# Varying an antibody against a Bifidobacterium MarR family regulator

A largely helical protein surface poses an awkward chemical problem. Most of its backbone hydrogen bonds are already satisfied, so a binder has to work mainly with side chains. At this site on a putative MarR family transcriptional regulator from Bifidobacterium, greasy and aromatic groups lie beside charged ones that are costly to strip of water.

The binder was an antibody Fv, made of heavy and light variable domains. All structures and binding changes were computed predictions, not measurements.

Target sequence: MDVKEVIDRSYDVWFGMNHFYEEWAKSHGMTDNTLMIFYVISSIGPDVTPRMIIDKLHLPKQTVTSTLNVMEGKGYITRETSPHSGREKVIRLTDYGQGISDSVLAQLYEMESGAYSQLSPEERDEFTRINQKLLDLLHLD

Starting antibody: VH: QITLKESGPTLVKPTQTLTLTCTVSGFSLPLYDVHWIRQPPGKALEWLGVILVSGRTYYNAAFMSRLTITKDNSKNQVVLTMNNMDPVDTATYYCARALGFIMAFEYWGQGTLVTVSS VL: DIQMTQSPSSLSASVGDRVTITCKASQDISNDLAWYQQKPGKAPKLLIYDASTRHTGVPDRFSGSGYGTDFTFTISSLQPEDIATYFCQQAAGPPFTFGQGTKLEIK

Modelled complex:
């Protein structure tokens, strides 16, 4: 398969994956941005800042800010100034928000595990290796 | 088909403990939250609480001193326990599942009327 | 707790009439509002969520609108099978609270 064909097919897969996750989040009563912010907080929290979320997700500041406003309005998060520094606002899940995060991320994991487990161990190893290699090659320039 | 069904006693004496069981089918209890909601005769519905996928619970503050919700994923059962029942607790009790995380209740059990009288 | 005030408490209308029911939240709930139909001896049936989105299988004569604190539920042309109690519910946060209901009767 030549390089142009690989690039073209890779775009088609990427568009299909984005659409799938957008529809999955919608069918579960939230946006994909909200879902990804729950994932980031679970992954690198506690006490994440909006800046850390922007940097991890590579989303526009305005997009992250508007999503956090929606999440605050639903009672999922609070924005607090650290008592230790007084300079930074941190995003914290409320007790309710933590419960919602745990629930939706468990459903997400079950869906993804259902798909990934149908790959052979070798296919999973190659998938992760090749994607990491390509990412590293793209960063050399 | 998604179903929820409440079972337990229909008559309870004041001060006794009520135990109701919600048996679910057509969906995986480890993947969905289950709520308890009651309706006193001729009155508005009252949300009692929820047990989340993780087993964490949230209760309406008005009831939380006497309310416990537990679940057994292997039996597809969610259990409501309410201590120190009073005649004002006479109501139809429902278990329900929300429409994802919108918190509008899409699936309801048929309900069970619990009468509290001496 | 967010209180939901519904009006009117009862309503009598003829087949084919336009019916309007209102619901007011004690604080801003954005569009996090649901409408239910309940017939005697039955569990509630979800009609509308997110203030204006019809749930699957709900006839298009049922509609909802509103944002913030003031919400409206409409039946565009009343049918005989629409005799029920209708009530709103805020879905913005726990404890999730319900209106007292509007009992709809046919003249």
């Amino acid at each position: 398969m030549d390089v142009k064909e690989v690039i073209d097919r890779s775009y088609d897969v990427w568009f299909g994956m984005n659409h799938f996750y957008e529809e999955w989040a919608k069918s579960h009563g939230m946006t994909d941005n909200t879902l990804m912010i729950f994932y980031v907080i679970s992954s690198i929290g506690p006490d994440v800042t909006p800046r850390m979320i922007i940097d991890k997700l590579h989303l526009p500041k305005q997009t992250v800010t508007s999503t956090l406003n929606v999440m605050e309005g639903k009672g999922y998060i609070t924005r607090e100034t650290s008592p230790h520094s007084g300079r930074e606002k941190v995003i914290r899940l409320t007790d309710y928000g933590q419960g919602i995060s745990d629930s939706v991320l468990a459903q997400l994991y079950e869906m993804e595990s259902g798909a990934y487990s149908q790959l052979s161990p070798e296919e999973r190893d190659e998938f992760t290796r090749i994607n990491q290699k390509l990412l590293d090659l793209l960063h050399l320039d | 088909q998604i179903t929820l069904k409440e079972s337990g006693p229909t008559l309870v004496k004041p001060t006794q403990t009520l135990t109701l069981t919600c048996t679910v089918s057509g969906f995986s209890l480890p993947l969905y939250d289950v709520h308890w909601i009651r309706q006193p005769p001729g009155k508005a519905l009252e949300w009692l609480g929820v047990i989340l996928v993780s087993g964490r619970t949230y209760y309406n503050a008005a009831f939380m001193s006497r309310l416990t919700i537990t679940k057994d994923n292997s039996k597809n059962q969610v259990v409501l326990t309410m201590n120190n029942m009073d005649p004002v607790d006479t109501a139809t009790y429902y278990c329900a599942r929300a429409l994802g995380f919108i918190m509008a209740f899409e699936y309801w059990g048929q309900g069970t009327l619990v009468t509290v009288s001496s | 707790d967010i209180q939901m005030t519904q009006s009117p408490s009862s309503l009598s209308a003829s087949v084919g009439d336009r019916v309007t029911i209102t619901c007011k939240a004690s604080q801003d709930i954005s569009n996090d509002l649901a409408w239910y139909q309940q017939k005697p001896g039955k569990a509630p049936k979800l009609l509308i969520y997110d203030a204006s989105t019809r749930h699957t299988g709900v006839p298009d004569r049922f509609s909802g609108s509103g944002y913030g604190t003031d919400f409206t539920f409409t039946i565009s042309s009343l049918q005989p099978e629409d005799i029920a109690t209708y009530f709103c519910q805020q879905a913005a946060g726990p404890p999730f609270t319900f209106g007292q209901g509007t009992k709809l009767e046919i003249k």

Numbering runs sequentially along each chain, without an antibody numbering scheme. Each mutant was made from the working design, the best one up to that point, and compared with it.

## Heavy Leu31Phe and Arg56Pro

The mutant carrying heavy Leu31Phe and Arg56Pro was predicted to bind less tightly than the starting design. Heavy Leu31, in CDR-H1, had rested against target Gln107 and Glu110, with its backbone hydrogen-bonded to that glutamine. Heavy Arg56, in CDR-H2, had lain against target Gln98.

The mutant could not be placed reliably on the target. A bulkier ring or a proline-constrained loop might have been responsible, and neither replacement was kept.

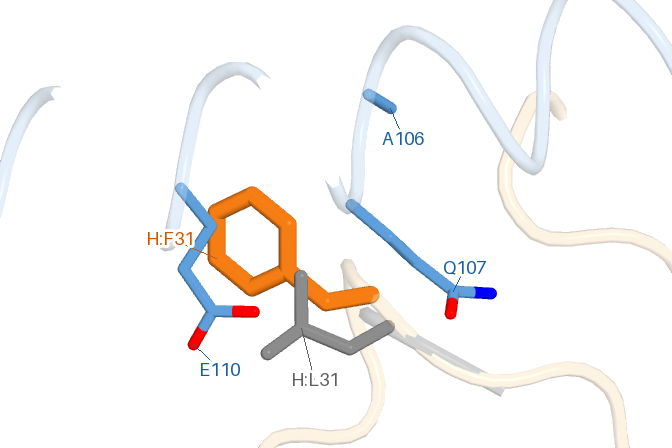
Heavy Leu31Phe, with the old side chain in gray, the new one in orange, and target Ala106, Gln107 and Glu110 in blue. The close-ups each come from a single predicted structure, whose polar contacts are dashed; a bond that most other predictions lack is treated as absent in the text.

## Heavy Arg56Ser and Phe101Met

With heavy Arg56Ser and Phe101Met, predicted affinity fell. Heavy Phe101, in CDR-H3, had nestled among target Met30, Ile100, Ser103 and Val104, sharing a backbone hydrogen bond with target His28.

The new contacts were uncertain. Methionine lacks the flat ring and serine lacks arginine's reach toward target Gln98, so either could have mattered. Both were dropped.

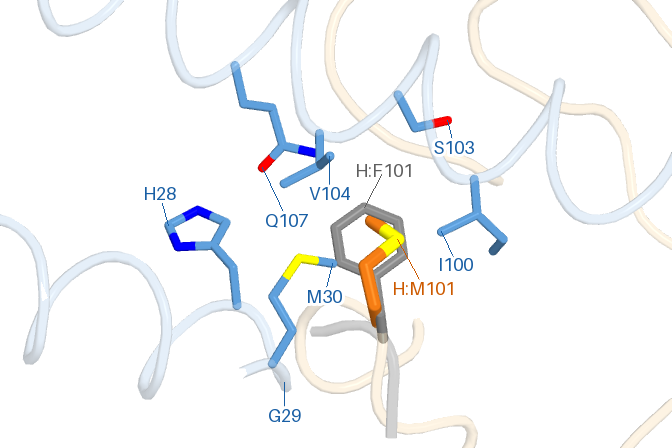
Heavy Phe101Met with target residues including His28, Met30, Ile100 and Val104.

## Light Asp32Ile

In the light Asp32Ile mutant, modelled recognition of the target was poorer. This CDR-L1 aspartate had formed a salt bridge with target Lys74, which uncharged isoleucine cannot do. Losing that pairing was a plausible cause, although no dependable structure emerged to support it. The aspartate stayed.

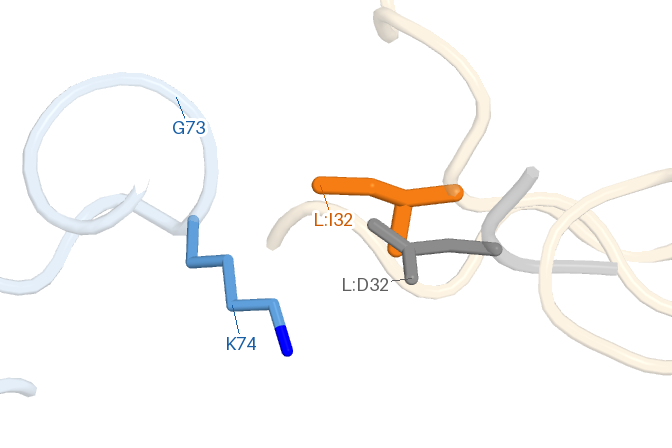
Light Asp32Ile with target Gly73 and Lys74.

## Heavy Asp33Phe and light Pro94Gly

Heavy Asp33Phe and light Pro94Gly, placed together in the working design, shifted predicted binding unfavorably. Heavy Asp33 in CDR-H1 had hydrogen-bonded to target Ser103, while light Pro94 in CDR-L3 had leaned on target Tyr96.

The mutant's binding geometry remained unresolved. Phenylalanine cannot supply that hydrogen bond, and glycine trades a rigid ring for flexibility, so both were suspects. Neither was carried forward.

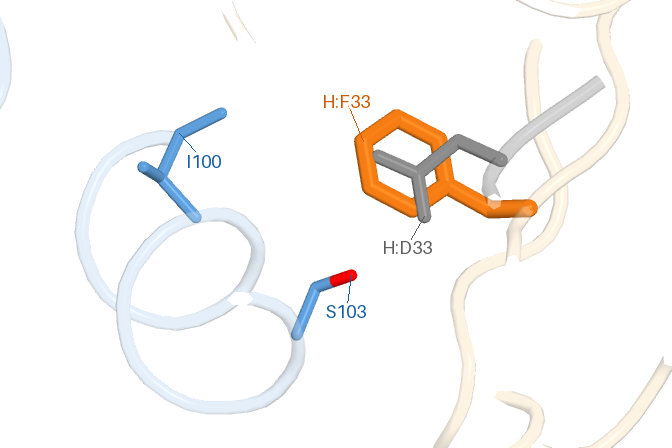
Heavy Asp33Phe with target Ile100 and Ser103.

## Heavy Phe101Leu

When heavy Phe101Leu was tried, binding dropped, according to the model. Leucine preserved the greasy character facing target Met30, Ile100 and Val104, but the complex was too uncertain to show its contacts. The result suggested that this patch needed the ring's size or shape as well, and phenylalanine remained.

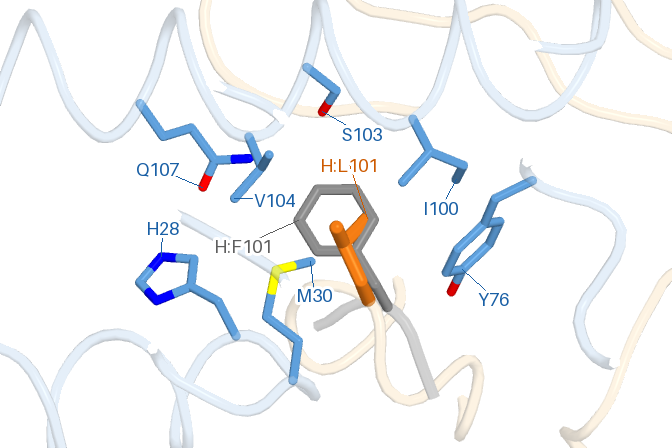
Heavy Phe101Leu with target residues including Met30, Tyr76, Ile100 and Val104.

## Light Gly93Arg

Applied to the still unchanged starting design, light Gly93Arg strongly favored predicted binding. Glycine at this CDR-L3 position had made no consistent contact. Arginine hydrogen-bonded to the backbone of target Gly73 and lay against target Lys74.

Arginine beside lysine may look unpromising, but both have hydrocarbon stems that can touch, and backbone carbonyls near a helix end are often free to accept hydrogen bonds. Those features probably explained the gain. This mutant became the working design.

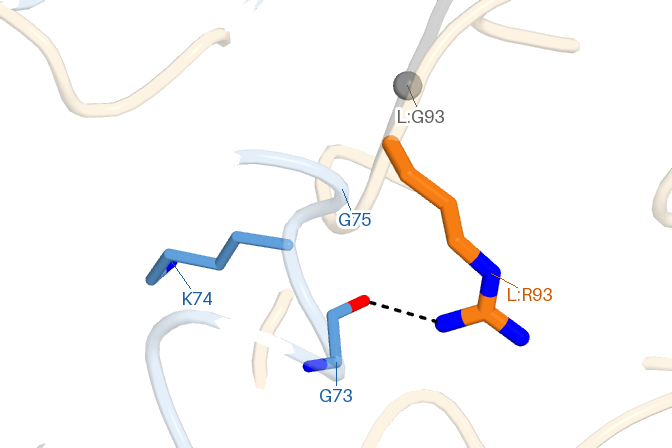
Light Gly93Arg with target Gly73, Lys74 and Gly75.

## Light Ala92Leu

The light Ala92Leu mutant was predicted to bind more tightly than the working design. Alanine, next to the new arginine in CDR-L3, had only grazed target Gly73 and Lys74. Leucine settled against both, apparently filling space that a methyl group could not reach. It was kept.

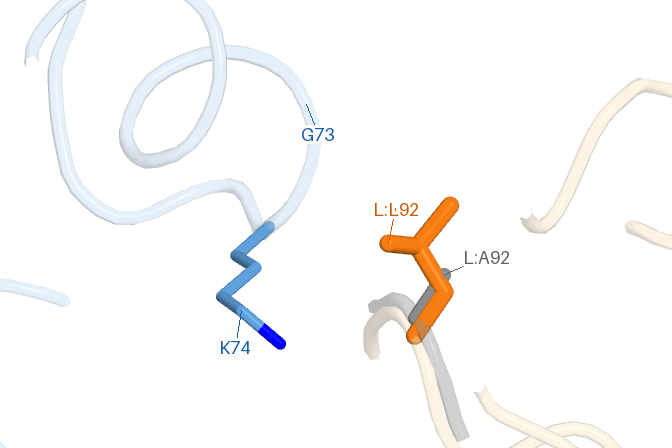
Light Ala92Leu with target Gly73 and Lys74.

## Heavy Met103Pro

With heavy Met103Pro, computed affinity fell sharply. This CDR-H3 methionine had merely brushed target Tyr96 and Ile100, and proline made no lasting contact.

So small a loss hardly explained the outcome. Proline restricts the backbone and removes an amide hydrogen, which may have disturbed the loop carrying heavy Phe101. Methionine was retained.

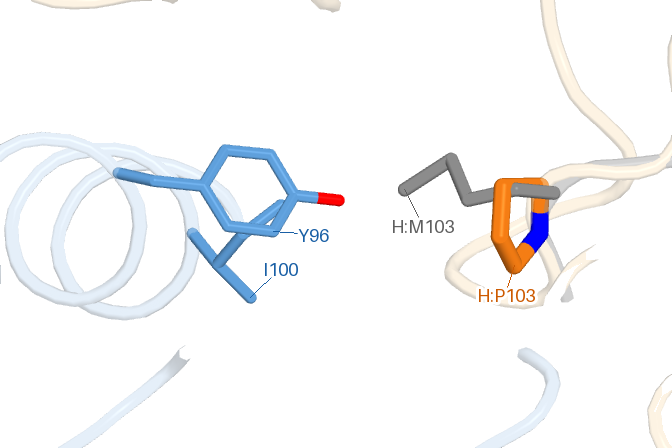
Heavy Met103Pro with target Tyr96 and Ile100.

## Light Arg93Gln and Pro94Glu

In the mutant combining light Arg93Gln and Pro94Glu, predicted recognition was far poorer. The arginine had engaged target Gly73 and Lys74, and the proline had met target Tyr96.

No trustworthy arrangement was obtained for their replacements. Shorter glutamine might have missed the target backbone, or glutamate's charge might have been unwelcome beside an aromatic ring. The pair was discarded.

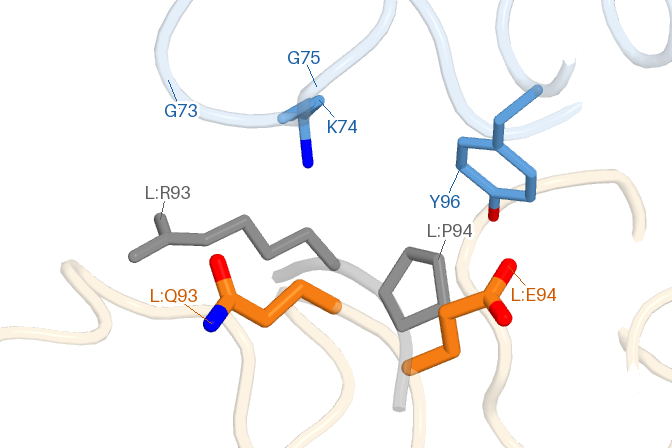
Light Arg93Gln and Pro94Glu with target Gly73, Lys74, Gly75 and Tyr96.

## Heavy Leu52Asp

Placed in the working design, heavy Leu52Asp shifted modelled binding favorably. Both leucine and aspartate at this CDR-H2 position sat against target Gly99, but aspartate also brought its negative charge close to target Asp102, ordinarily a liability.

Its neighbors offered a possible explanation. Heavy Arg56 gained a salt bridge to target Asp102, heavy Val53 came against the same residue, and heavy Tyr58 reached target Asp95. These gains may have outweighed the repulsion, and the replacement was carried forward.

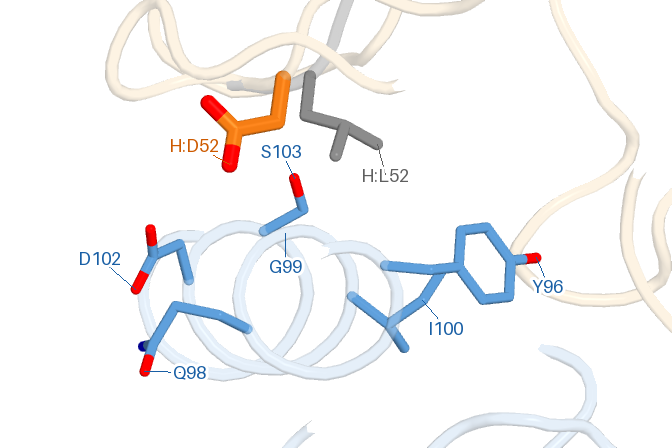
Heavy Leu52Asp with target residues including Gln98, Gly99 and Asp102.

## Heavy Ala98Val

Heavy Ala98Val was tried, and predicted binding held roughly steady. Neither side chain at this CDR-H3 position kept in contact with the target, so the extra bulk presumably had little to act on. The working design retained alanine.

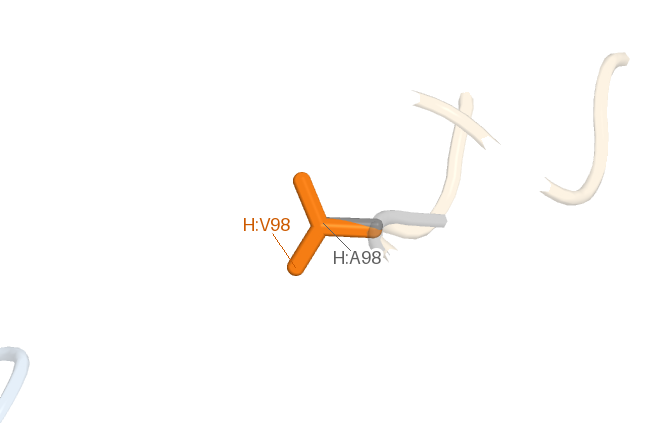
Heavy Ala98Val, with no target residue close enough to be drawn.

## Heavy Asp33Asn and Val53Ile

Applied together, heavy Asp33Asn and Val53Ile favored binding in the prediction. Where the aspartate had hydrogen-bonded to target Ser103, asparagine bonded to the backbone of target Gly99. Isoleucine covered target Asp102 and Ser103, as valine had. Elsewhere, the backbone of heavy Leu31 gained a hydrogen bond to target Ser103, and heavy Tyr58 lost touch with target Asp95.

Asparagine offers a hydrogen bond donor and removes a negative charge, while isoleucine adds nonpolar surface. Either might have helped, and both entered the working design.

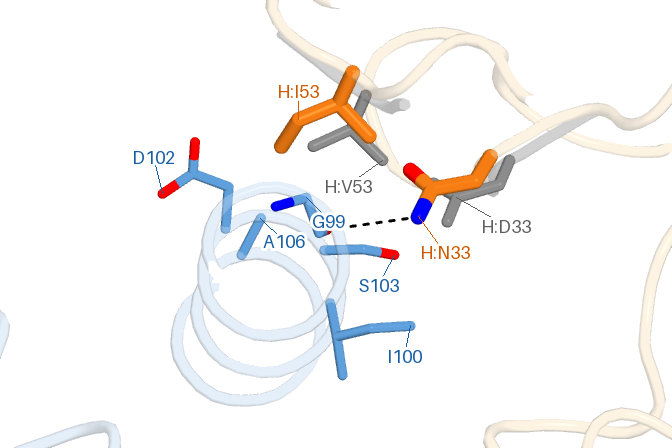
Heavy Val53Ile and Asp33Asn with target residues including Gly99, Asp102 and Ser103.

## Heavy Phe101Lys

The heavy Phe101Lys mutant was predicted to bind far less tightly. Lysine preserved the backbone bond to target His28, still touched target Met30, Ile100, Ser103 and Val104, and even added a hydrogen bond to that serine.

However, it lost the ring's packing against target His28 and Gln107. It also put a charge among greasy side chains, probably at a steep cost in shed water. Phenylalanine stayed.

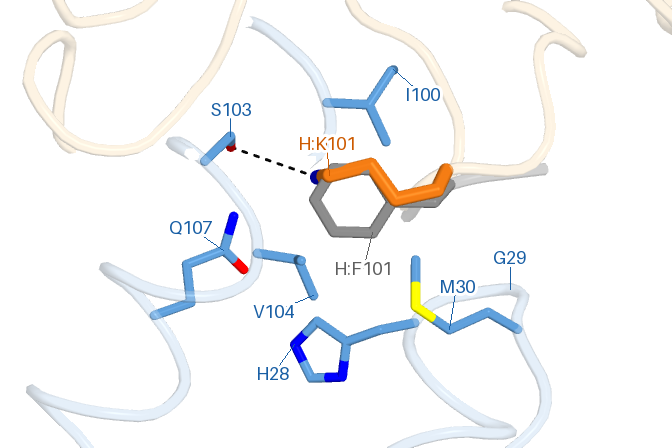
Heavy Phe101Lys with target residues including His28, Met30, Ile100, Ser103 and Val104.

## Light Pro94Met

With light Pro94Met, modelled affinity dropped steeply, although methionine still met target Tyr96. Across the interface, heavy Asn33 switched its hydrogen bond from target Gly99 to Ser103, and heavy Leu31 lost its bond to that serine. Heavy Tyr58 gained packing and a hydrogen bond at target Asp95, while heavy Asp52 was no longer close to target Asp102.

These mixed changes did not clearly explain the loss. Proline's rigidity may have helped position CDR-L3, and it was retained.

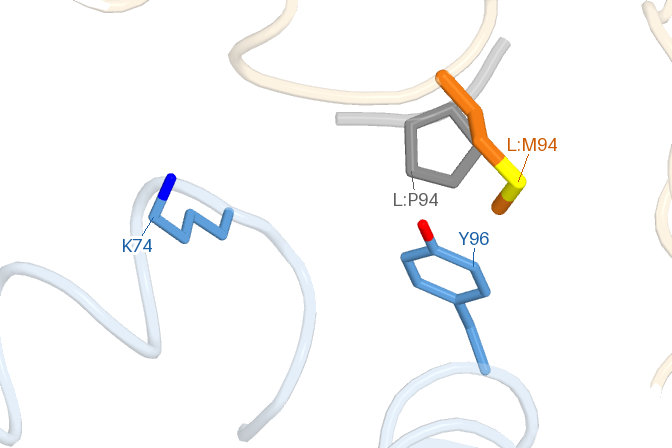
Light Pro94Met with target Lys74 and Tyr96.

## Heavy Asp33Asn, Leu52Asp and Val53Ile with light Ala92Leu and Gly93Arg

The best design of the series carried these five replacements. It was predicted to bind far better than the start, with a confidently modelled interface.

Final antibody: VH: QITLKESGPTLVKPTQTLTLTCTVSGFSLPLYNVHWIRQPPGKALEWLGVIDISGRTYYNAAFMSRLTITKDNSKNQVVLTMNNMDPVDTATYYCARALGFIMAFEYWGQGTLVTVSS VL: DIQMTQSPSSLSASVGDRVTITCKASQDISNDLAWYQQKPGKAPKLLIYDASTRHTGVPDRFSGSGYGTDFTFTISSLQPEDIATYFCQQALRPPFTFGQGTKLEIK

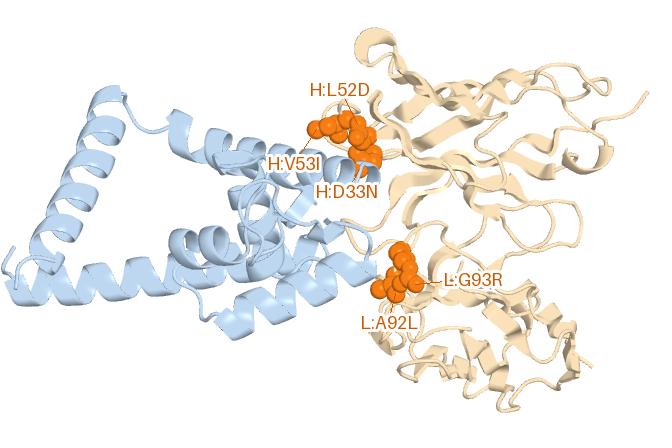
The whole final complex, with the target in pale blue, the binder in pale orange and side chains that differ from the start as orange spheres.

## What this target asked of a binder

The predictions favored phenylalanine at heavy 101, against target Met30, Ile100 and Val104. Around target Gly73 and Lys74, they favored a long hydrogen bond donor, arginine, at light 93, a larger nonpolar side chain at light 92, and an acid at light 32. Proline at light 94 was preferred beside target Tyr96.

Along the target helix from Gly99 to Gln107, the favored arrangement combined heavy Asp52, a salt bridge from heavy Arg56, and backbone hydrogen bonds from heavy Leu31. Heavy Asn33 and Ile53 were supported only as a pair.

The predictions argued against lysine or leucine at heavy 101, proline at heavy 103, and giving up light Asp32 or Pro94. Keeping a contact was not always enough: the charge, shape and rigidity of the residue making it appeared to matter too.